# Fitting an antibody to a Clostridium ArsR family regulator

The site on this ArsR family transcriptional regulator from Clostridium posed a mixed chemical problem. Its helices, loops and short stretches of strand placed aromatic and aliphatic side chains beside charged ones. A binder had to cover the greasy surface while finding partners for any polar groups it took away from water.

The structures and binding outcomes described here were all computed, and none was measured.

Target sequence: MRVNYEILNILYHMEAWSKIVAATQKEIIAALAGEKVIFTEKTIYLHLRELIRLGYVKYGIMKLNAKTYYVSAKGLEWMKEMEKKDF

Starting antibody Fv: VH: QVQLVQSGAEVKKPGSSVKVSCKASGGSFSGFPYSWVRQAPGQGLEWMGWILPENDLTNYAQKFQGRVIITADESSNTAYMELNSLKSEDTAVYYCAKSDVYYSGGVPVKLGAAMAIWGQGTMVTVSS VL: DIVLTQTPLSLPVSLGDQASISCRSSQSLLDRYGYNYLHWYLQKPGQSPKLLIYKASNRASGVPDRFSGSGSGTDFTLKISRVEAEDLGVYFCSQADLFKPTTFGAGTKLELK

This is the structural model for those sequences.
Amino acid sequence: MRVNYEILNILYHMEAWSKIVAATQKEIIAALAGEKVIFTEKTIYLHLRELIRLGYVKYGIMKLNAKTYYVSAKGLEWMKEMEKKDF
Amino acid sequence: QVQLVQSGAEVKKPGSSVKVSCKASGGSFSGFPYSWVRQAPGQGLEWMGWILPENDLTNYAQKFQGRVIITADESSNTAYMELNSLKSEDTAVYYCAKSDVYYSGGVPVKLGAAMAIWGQGTMVTVSS
Amino acid sequence: DIVLTQTPLSLPVSLGDQASISCRSSQSLLDRYGYNYLHWYLQKPGQSPKLLIYKASNRASGVPDRFSGSGSGTDFTLKISRVEAEDLGVYFCSQADLFKPTTFGAGTKLELK
């Protein structure tokens, strides 16, 4: 839950809102690190898979054989609801 | 380099509808939110709503909820704003505007939802 | 909705003056990463608005360095170090992100004395 929120929030902050502007896992990890949020590569991988399964994240256009990720409309709505719960 | 060109001025009767178009050229259409903002004569700016074209996700100002429909057509790189049940107080210039990304040394610069690029505006006059 | 209050509503100046415009938000615009989602626009007579400052303090592309933005949370300021004729017009602050409805301040008209 907390890792999922951080991934969704950093994708929003990266403005990864469509297939064309989607971010790779490496870019997500780097952006989180730039905001002083550190997770392992394995943790990010597992949570990205979960976010895809839930429909909160979608695959974008591949970059040099790397998958890319962007936040879906469903993911944005979930983030708004999580902010209301004062987590 | 990106340009937003809007449809021409319109004169409408109360109770009718208007649909303003906003065509993007010179850049990516679907990667950015598009907002519609209006300005009545001599007045300030009033945000109406936005769309993320690829996601077809919209958000509307509460004042316009139920009267405004914002859509996008990716095949023509055009966003649309339709305002229904027009009243004389809807007389205004209607702008489309989009966010963008800047680059500094190859690094993308995040603008938030700031409206970096604006169309020329479309005058809509509602009179009996 | 978030209310933005601009002061002053009219700011008469002479060319070469320093100008300062205030924008106060009814709610904090600061996110958890320390970014403030407040933006400034200039609308010259007969023109569409143009972005000047994004996220409180960052100049948009092509904006001269005599424009500076500052502030955090609820209180924000736009300063012009030496007003030039091309700076005359109406300045709007705006808050915008994808979560909350976007709002604008009422505007500040920068005009010659």
């Amino acid at each position: 839950m907390r890792v999922n929120y951080e991934i969704l929030n950093i994708l929003y902050h990266m403005e990864a809102w469509s297939k064309i502007v989607a971010a790779t896992q490496k870019e997500i990890i780097a952006a989180l690190a730039g905001e002083k949020v550190i997770f392992t590569e394995k943790t990010i991988y597992l949570h990205l898979r979960e976010l895809i399964r839930l429909g909160y994240v979608k695959y974008g256009i591949m970059k040099l054989n790397a998958k890319t990720y962007y936040v879906s409309a469903k993911g944005l709505e979930w983030m708004k609801e999580m902010e209301k719960k004062d987590f | 380099q990106v340009q937003l060109v809007q449809s021409g001025a319109e004169v409408k009767k109360p109770g009718s509808s208007v649909k303003v178009s906003c065509k993007a050229s010179g850049g990516s259409f679907s990667g950015f939110p598009y907002s519609w903002v209006r300005q009545a004569p001599g007045q300030g700016l009033e945000w109406m709503g936005w769309i993320l074209p690829e996601n077809d996700l919209t958000n509307y100002a509460q004042k316009f909820q139920g009267r405004v429909i914002i859509t996008a057509d990716e095949s023509s790189n055009t966003a649309y704003m339709e305002l229904n049940s027009l009243k004389s107080e809807d007389t205004a210039v209607y702008y489309c505007a989009k966010s963008d990304v800047y680059y500094s040394g190859g690094v993308p610069v995040k603008l938030g939802a700031a409206m970096a690029i604006w169309g020329q505006g479309t005058m809509v006059t509602v009179s009996s | 909705d978030i209310v933005l209050t601009q002061t002053p509503l009219s700011l008469p100046v002479s060319l070469g003056d320093q100008a300062s415009i205030s924008c106060r938000s009814s709610q904090s615009l600061l996110d958890r990463y320390g970014y403030n989602y407040l933006h400034w626009y200039l609308q010259k007579p007969g023109q569409s608005p143009k972005l000047l400052i994004y996220k409180a303090s960052n100049r948009a592309s092509g904006v001269p360095d005599r424009f500076s933005g500052s502030g955090s949370g609820t209180d924000f300021t736009l300063k012009i170090s030496r007003v030039e004729a091309e700076d005359l017009g109406v300045y709007f602050c705006s808050q915008a992100d994808l979560f909350k409805p976007t709002t604008f301040g009422a505007g500040t008209k920068l005009e010659l004395k």

Binder residues carry HC (heavy chain) or LC (light chain), and unprefixed residues belong to the target. Numbering is sequential along each chain and follows no antibody scheme. Each variant was compared with the parent sequence, meaning the best design up to that point.

## 1. LC L98F

LC L98F was predicted to leave affinity about level with the parent sequence. In CDR-L3, leucine had packed against Tyr12 and Trp17 and hydrogen-bonded to Tyr12 through its own backbone. Phenylalanine kept Trp17 and reached Leu76 but gave up Tyr12, apparently an even trade. It was not kept.

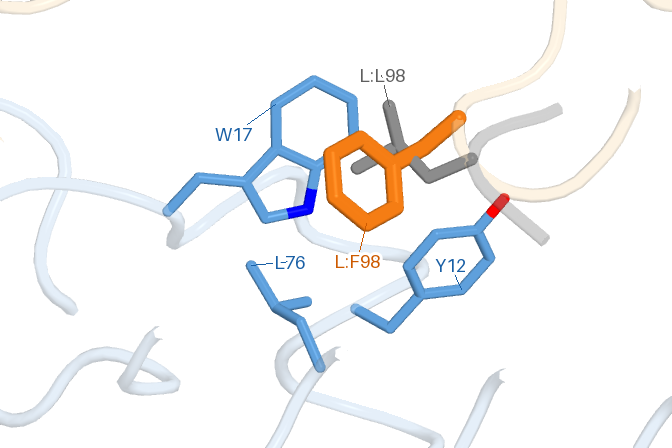
LC L98F with Tyr12, Trp17 and Leu76, showing the old side chain in gray, the new one in orange and target residues in blue. In every panel, a dashed line is a polar contact in that particular model; some don't hold up in repeat predictions, and the text doesn't count them.

## 2. HC S30N

For HC S30N, predicted affinity stayed flat. This CDR-H1 serine had only grazed Ile20, and asparagine only grazed Ser18. Neither small polar side chain engaged the target much, and serine remained.

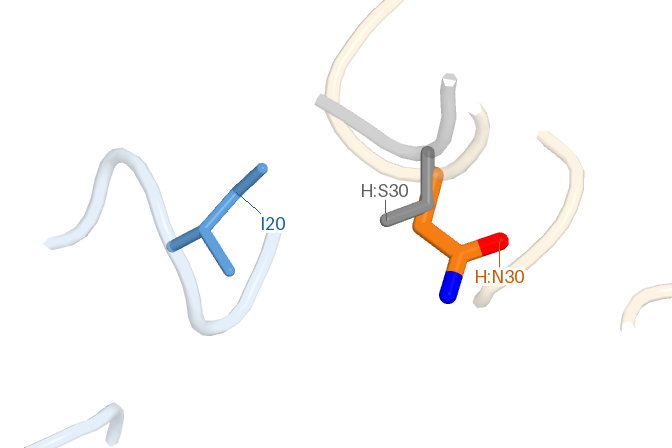
HC S30N with the target's Ile20.

## 3. LC D97T

LC D97T was neutral for modelled binding. Aspartate and threonine both just brushed Tyr12 from CDR-L3, while neighboring LC Leu98 gained packing against Leu76. The negative charge seemed dispensable, but removing it brought no advantage, so it stayed.

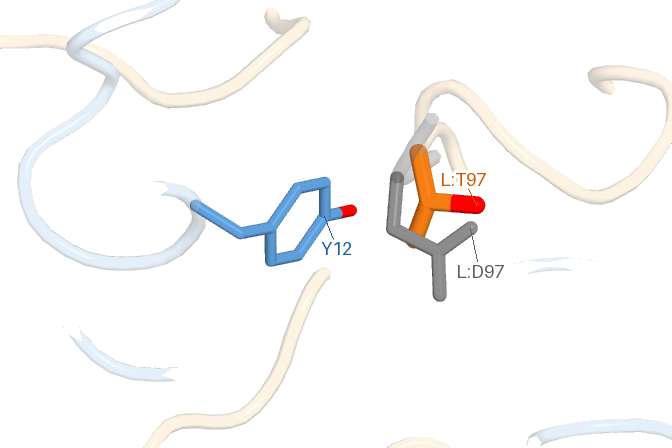
LC D97T with the target's Tyr12.

## 4. LC Y37V

LC Y37V made little difference to expected binding. The CDR-L1 tyrosine had lightly touched His13, whereas the shorter valine made no lasting contact. LC Asp97 gained a hydrogen bond to Tyr12. The ring appeared peripheral, and the parent sequence stood.

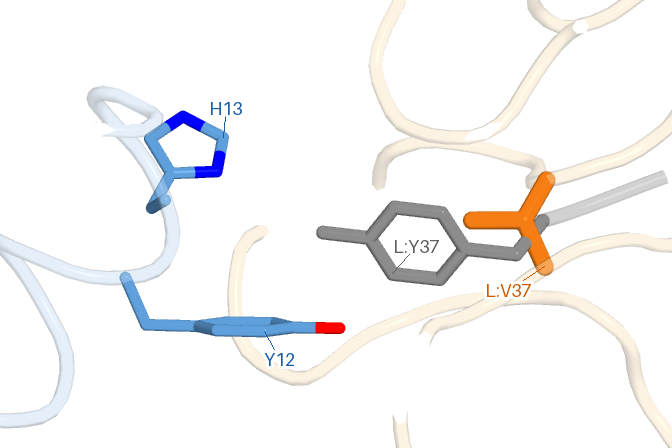
LC Y37V with Tyr12 and His13.

## 5. HC L111S

After HC L111S, predicted affinity roughly matched that of the parent sequence. The CDR-H3 leucine's backbone hydrogen bond to Glu15 gave way to a glancing contact, and LC Arg32 gained packing against Asn9. The leucine side chain seemed to contribute little, though serine did not replace it.

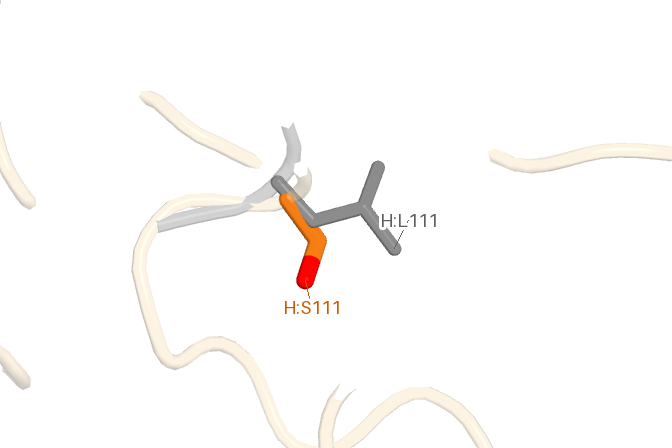
HC L111S, with the old binder superimposed on the new pose and no target residue near enough to draw.

## 6. LC Y33V

With LC Y33V, computed affinity held steady. The CDR-L1 tyrosine had hydrogen-bonded to Asn9 and packed against Asn9, Ile10, His13 and Glu35. Valine retained only His13 and Glu35.

Elsewhere, HC Pro33 lost Trp17 and LC Tyr35 lost His13, but HC Lys110 gained packing and a hydrogen bond with Val21, and LC Asp31 bonded to His13. These shifts may have offset the missing ring. Tyrosine was retained.

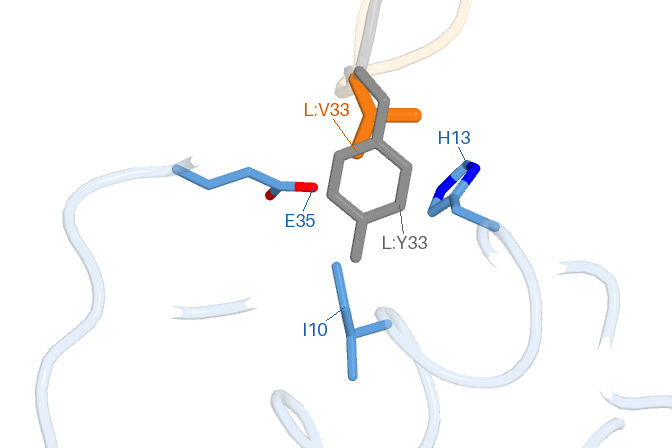
LC Y33V with Ile10, His13 and Glu35, the old binder overlaid on the new pose.

## 7. HC S28D and HC N55Q

Together, HC S28D and HC N55Q were favorable for predicted binding. In CDR-H1, aspartate packed against Ile20, which serine had only skimmed. In CDR-H2, asparagine had hydrogen-bonded to the backbone of Trp17. Glutamine kept that bond, added others to the backbones of Val71 and Ala73, and packed against Ser72.

An amide both donates and accepts hydrogen bonds, and the extra methylene plausibly brought more partners within reach. Because the substitutions arrived together, neither could take the credit alone. Both entered the parent sequence.

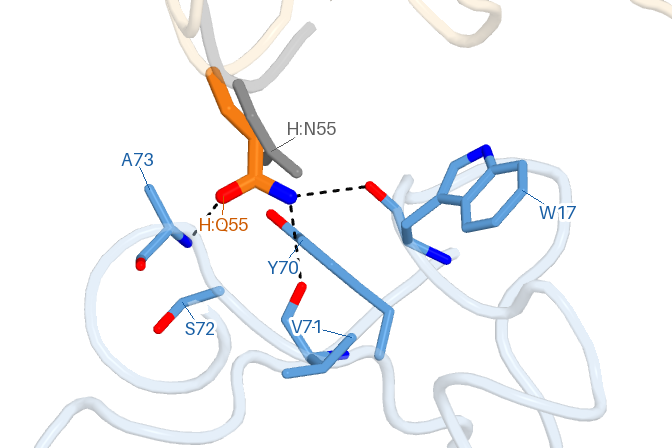
HC N55Q with Trp17, Tyr70, Val71, Ser72 and Ala73.

## 8. LC F99L

LC F99L was a gain for modelled binding. The CDR-L3 phenylalanine had packed against Tyr12, Leu76, Met79 and Lys80. Leucine kept only Tyr12 and Leu76, and LC Tyr33 lost its packing against Asn9. A smaller, more flexible hydrophobe may have fitted more comfortably, though the contacts alone did not explain the gain. Leucine was carried forward.

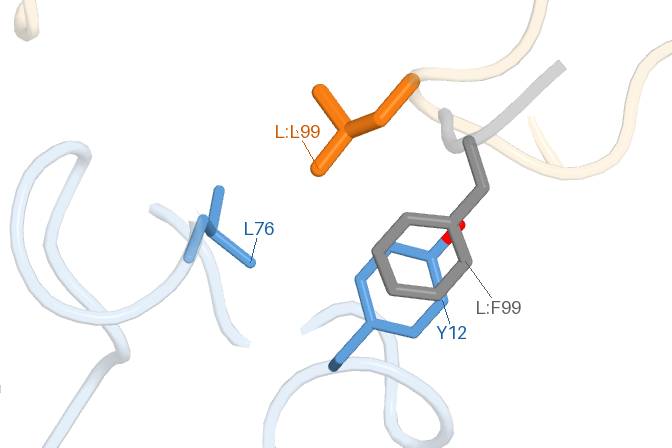
LC F99L with Tyr12 and Leu76, the old binder overlaid on the new pose.

## 9. HC F32H and HC L111W

After HC F32H and HC L111W, predicted affinity fell far below that of the parent sequence. The CDR-H1 phenylalanine had covered Ile20 and Val21, and the more polar histidine made no stable contact. Tryptophan formed a backbone hydrogen bond to Glu15, which leucine by then only grazed.

HC Lys110, LC Tyr33 and LC Tyr35 all gained packing, to no avail. Uncovering the aliphatic patch was a plausible cause, but tryptophan's bulk could also have mattered. Both substitutions were discarded.

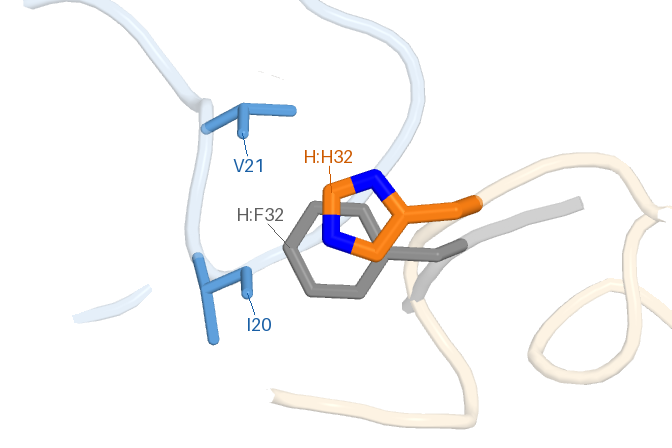
HC F32H with Ile20 and Val21.

## 10. LC Y35E

For LC Y35E, predicted affinity was essentially unchanged. The CDR-L1 tyrosine had touched His13 in the starting design but had no persistent contact in this parent sequence. Glutamate had none either, which probably explained why a new charge mattered so little. Tyrosine stayed.

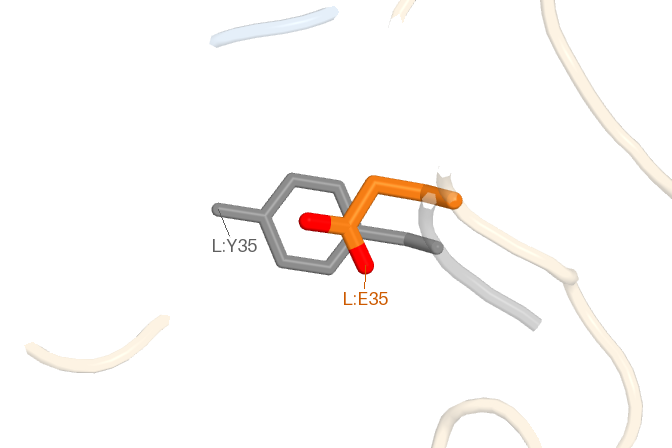
LC Y35E, with no target residue near enough to draw.

## 11. HC D56G

HC D56G was neutral for computed binding. Although this CDR-H2 position adjoined HC Gln55, neither aspartate nor glycine steadily contacted the target. The loop seemed to tolerate losing the side chain, and the parent sequence was unchanged.

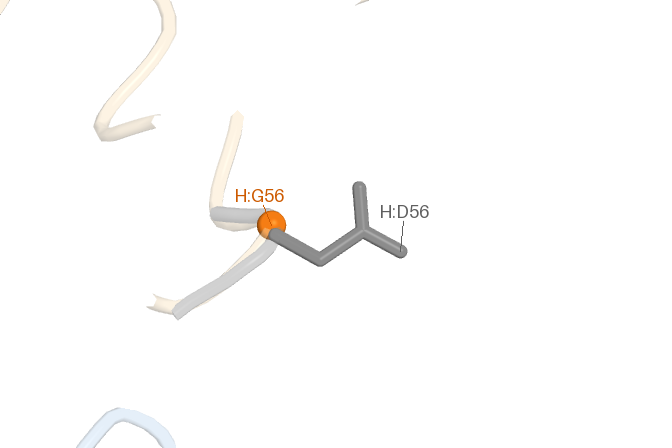
HC D56G, with no target residue close enough to show.

## 12. HC Y34H

HC Y34H came out as a gain for predicted binding. Neither ring made lasting contact with the target from this CDR-H1 position, but LC Leu99 gained a hydrogen bond from its backbone to Tyr12. Any benefit was presumably indirect, perhaps through how the loops settled. Histidine joined the parent sequence.

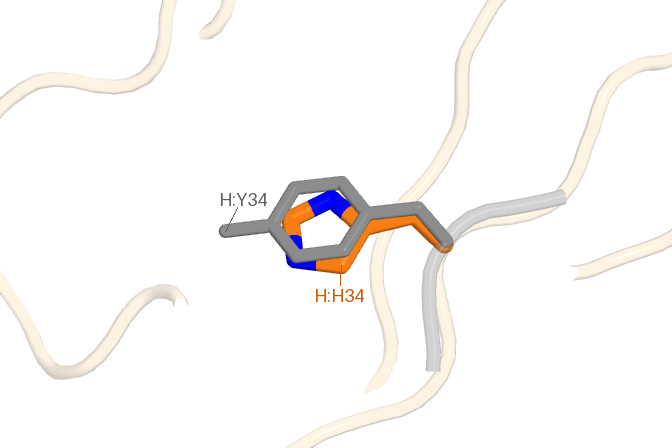
HC Y34H, with no target residue in drawing range.

## 13. HC D28T

After HC D28T, expected affinity dropped far below that of the parent sequence. Aspartate had packed against Ile20, while threonine scarcely reached it. Despite some gains elsewhere, HC Leu52 lost Trp17, HC Lys110 lost Val21 and LC Leu98 lost His13.

A carboxylate is no natural partner for isoleucine, so aspartate may have helped by shaping the loop or through longer-range electrostatics. It was retained.

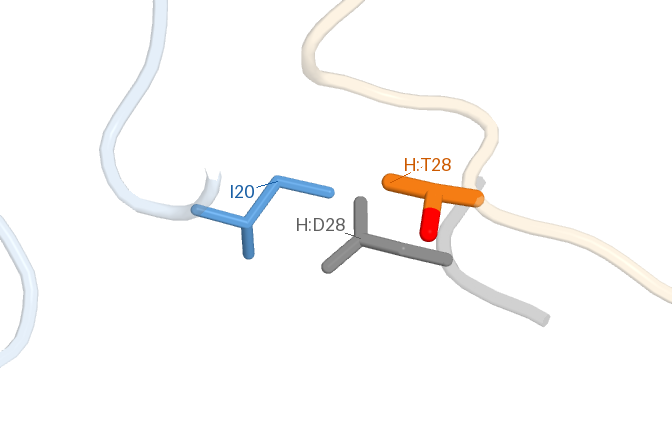
HC D28T with the target's Ile20.

## 14. HC G112A

With HC G112A, predicted affinity went down. Both residues hydrogen-bonded to Glu15 through their CDR-H3 backbone, so the contacts offered no explanation. Glycine permits backbone angles and close approaches that even a methyl group hinders, which might have mattered here. Glycine stayed.

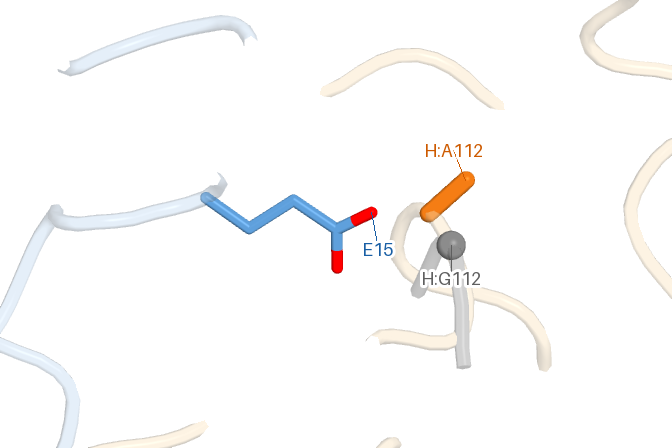
HC G112A with the target's Glu15.

## 15. LC R32K

LC R32K was unfavorable for modelled binding. Lysine preserved the CDR-L1 salt bridge to Glu6 and some contacts appeared elsewhere, but HC Pro33 and HC Leu52 lost Trp17, and LC Leu98 lost His13. Arginine's longer reach and flat guanidinium may have held a geometry that charge alone could not. The substitution was dropped.

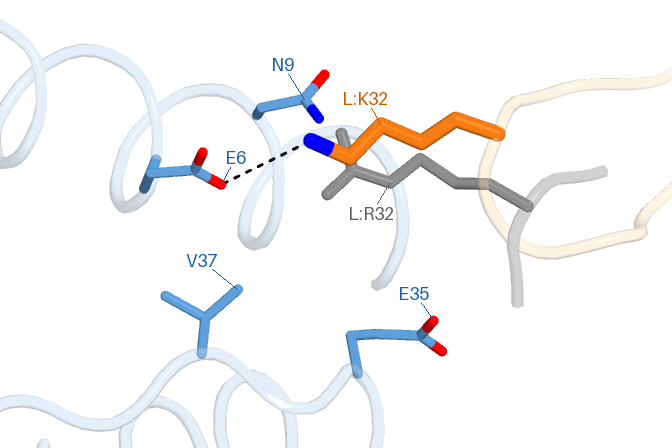
LC R32K with Glu6, Asn9, Glu35 and Val37.

## 16. HC Q55M

HC Q55M was a large loss for predicted binding. Methionine packed against Trp17, Val71, Ser72, Ala73 and Leu76 but made none of glutamine's hydrogen bonds to the target backbone. HC Pro33 and HC Leu52 also lost Trp17. A similarly sized nonpolar side chain probably covered backbone groups without satisfying them. Glutamine was kept.

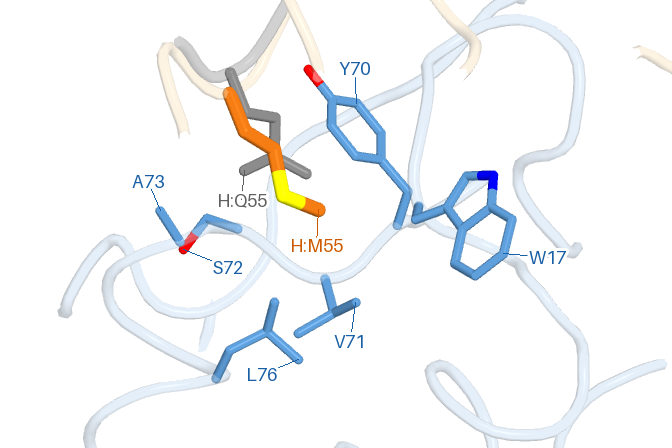
HC Q55M with Trp17, Tyr70, Val71, Ser72, Ala73 and Leu76.

## 17. HC K110Y

After HC K110Y, computed affinity was lower than that of the parent sequence. The CDR-H3 lysine had hydrogen-bonded to the Met14 backbone and packed against Glu15 and Val21. Tyrosine packed against Met14 and Glu15, losing the bond and the Val21 contact. Removing a positive charge beside Glu15 may also have hurt. Lysine remained.

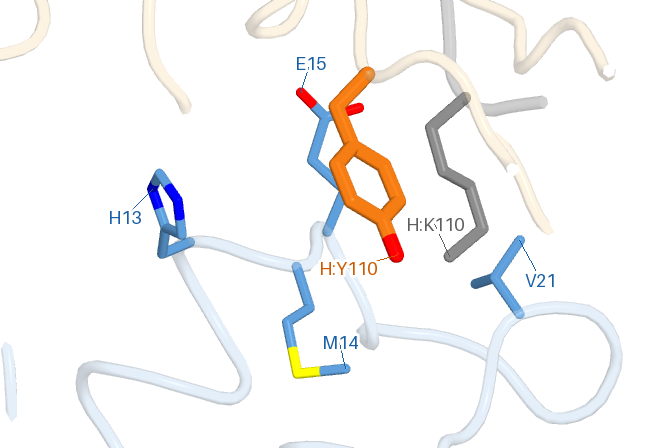
HC K110Y with His13, Met14, Glu15 and Val21.

## 18. HC P33T and HC G112Y

With HC P33T and HC G112Y, predicted affinity fell steeply. Threonine lost the CDR-H1 proline's packing against Trp17. Tyrosine kept glycine's backbone bond to Glu15, packed against Glu15, Trp17 and Val21, and hydrogen-bonded to Ser18.

Although other contacts also formed, HC Phe32 lost Val21, HC Leu52 lost Trp17 and LC Leu98 lost His13. The new ring may have displaced its neighbors, consistent with alanine's poorer showing there, but its effect could not be separated from losing proline. Neither substitution was kept.

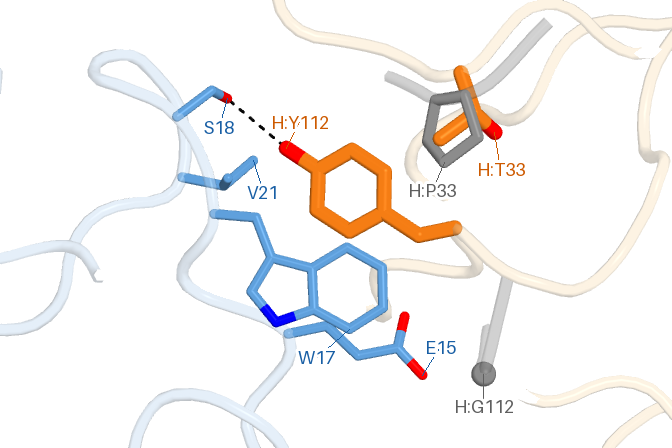
HC G112Y and HC P33T with Glu15, Trp17, Ser18 and Val21, the old binder overlaid on the new pose.

## The final design

The best design was variant 12, carrying HC S28D, HC Y34H, HC N55Q and LC F99L. It was predicted to bind far better than the starting antibody, and its interface was modelled with confidence.

Final sequence: VH: QVQLVQSGAEVKKPGSSVKVSCKASGGDFSGFPHSWVRQAPGQGLEWMGWILPEQDLTNYAQKFQGRVIITADESSNTAYMELNSLKSEDTAVYYCAKSDVYYSGGVPVKLGAAMAIWGQGTMVTVSS VL: DIVLTQTPLSLPVSLGDQASISCRSSQSLLDRYGYNYLHWYLQKPGQSPKLLIYKASNRASGVPDRFSGSGSGTDFTLKISRVEAEDLGVYFCSQADLLKPTTFGAGTKLELK

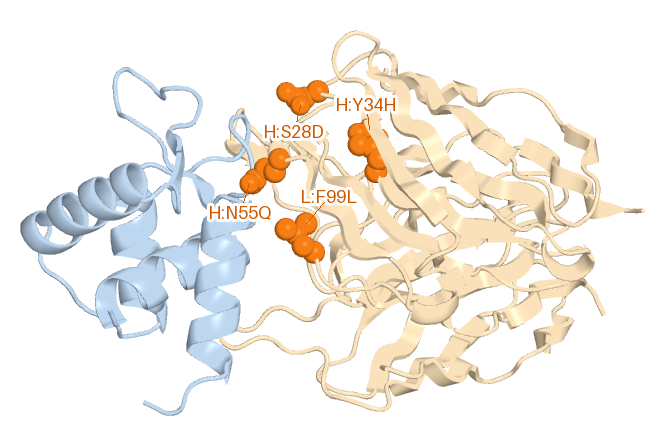
The whole final complex, with the target in pale blue, the binder in pale orange and side chains that differ from the start as orange spheres.

## What this target wanted from a binder

The predictions favored close nonpolar cover for Trp17, supplied by HC Pro33, HC Leu52, HC Ala113, LC Leu98 and LC Leu99. The LC leucines also met Tyr12, with leucine preferred over phenylalanine at LC 99. HC Phe32 covered Ile20 and Val21, and aspartate outperformed threonine nearby at HC 28.

Among polar groups, they favored an amide at HC 55 facing the target backbone, lysine at HC 110 by Met14 and Glu15, and arginine at LC 32 opposite Glu6. HC Glu54 bonded to Lys19 and Tyr70, and LC Lys55 paired with Glu15, though neither was varied. Glycine was preferred at HC 112, and histidine over tyrosine at HC 34, while peripheral positions such as HC 30, HC 56 and LC 35 tolerated the substitutions tried.

The predictions argued against replacing backbone hydrogen bonds with nonpolar packing, adding bulk at HC 112, or assuming that lysine could stand in for arginine. Several poorer variants also loosened the packing around Trp17, and extra contacts elsewhere did not rescue them.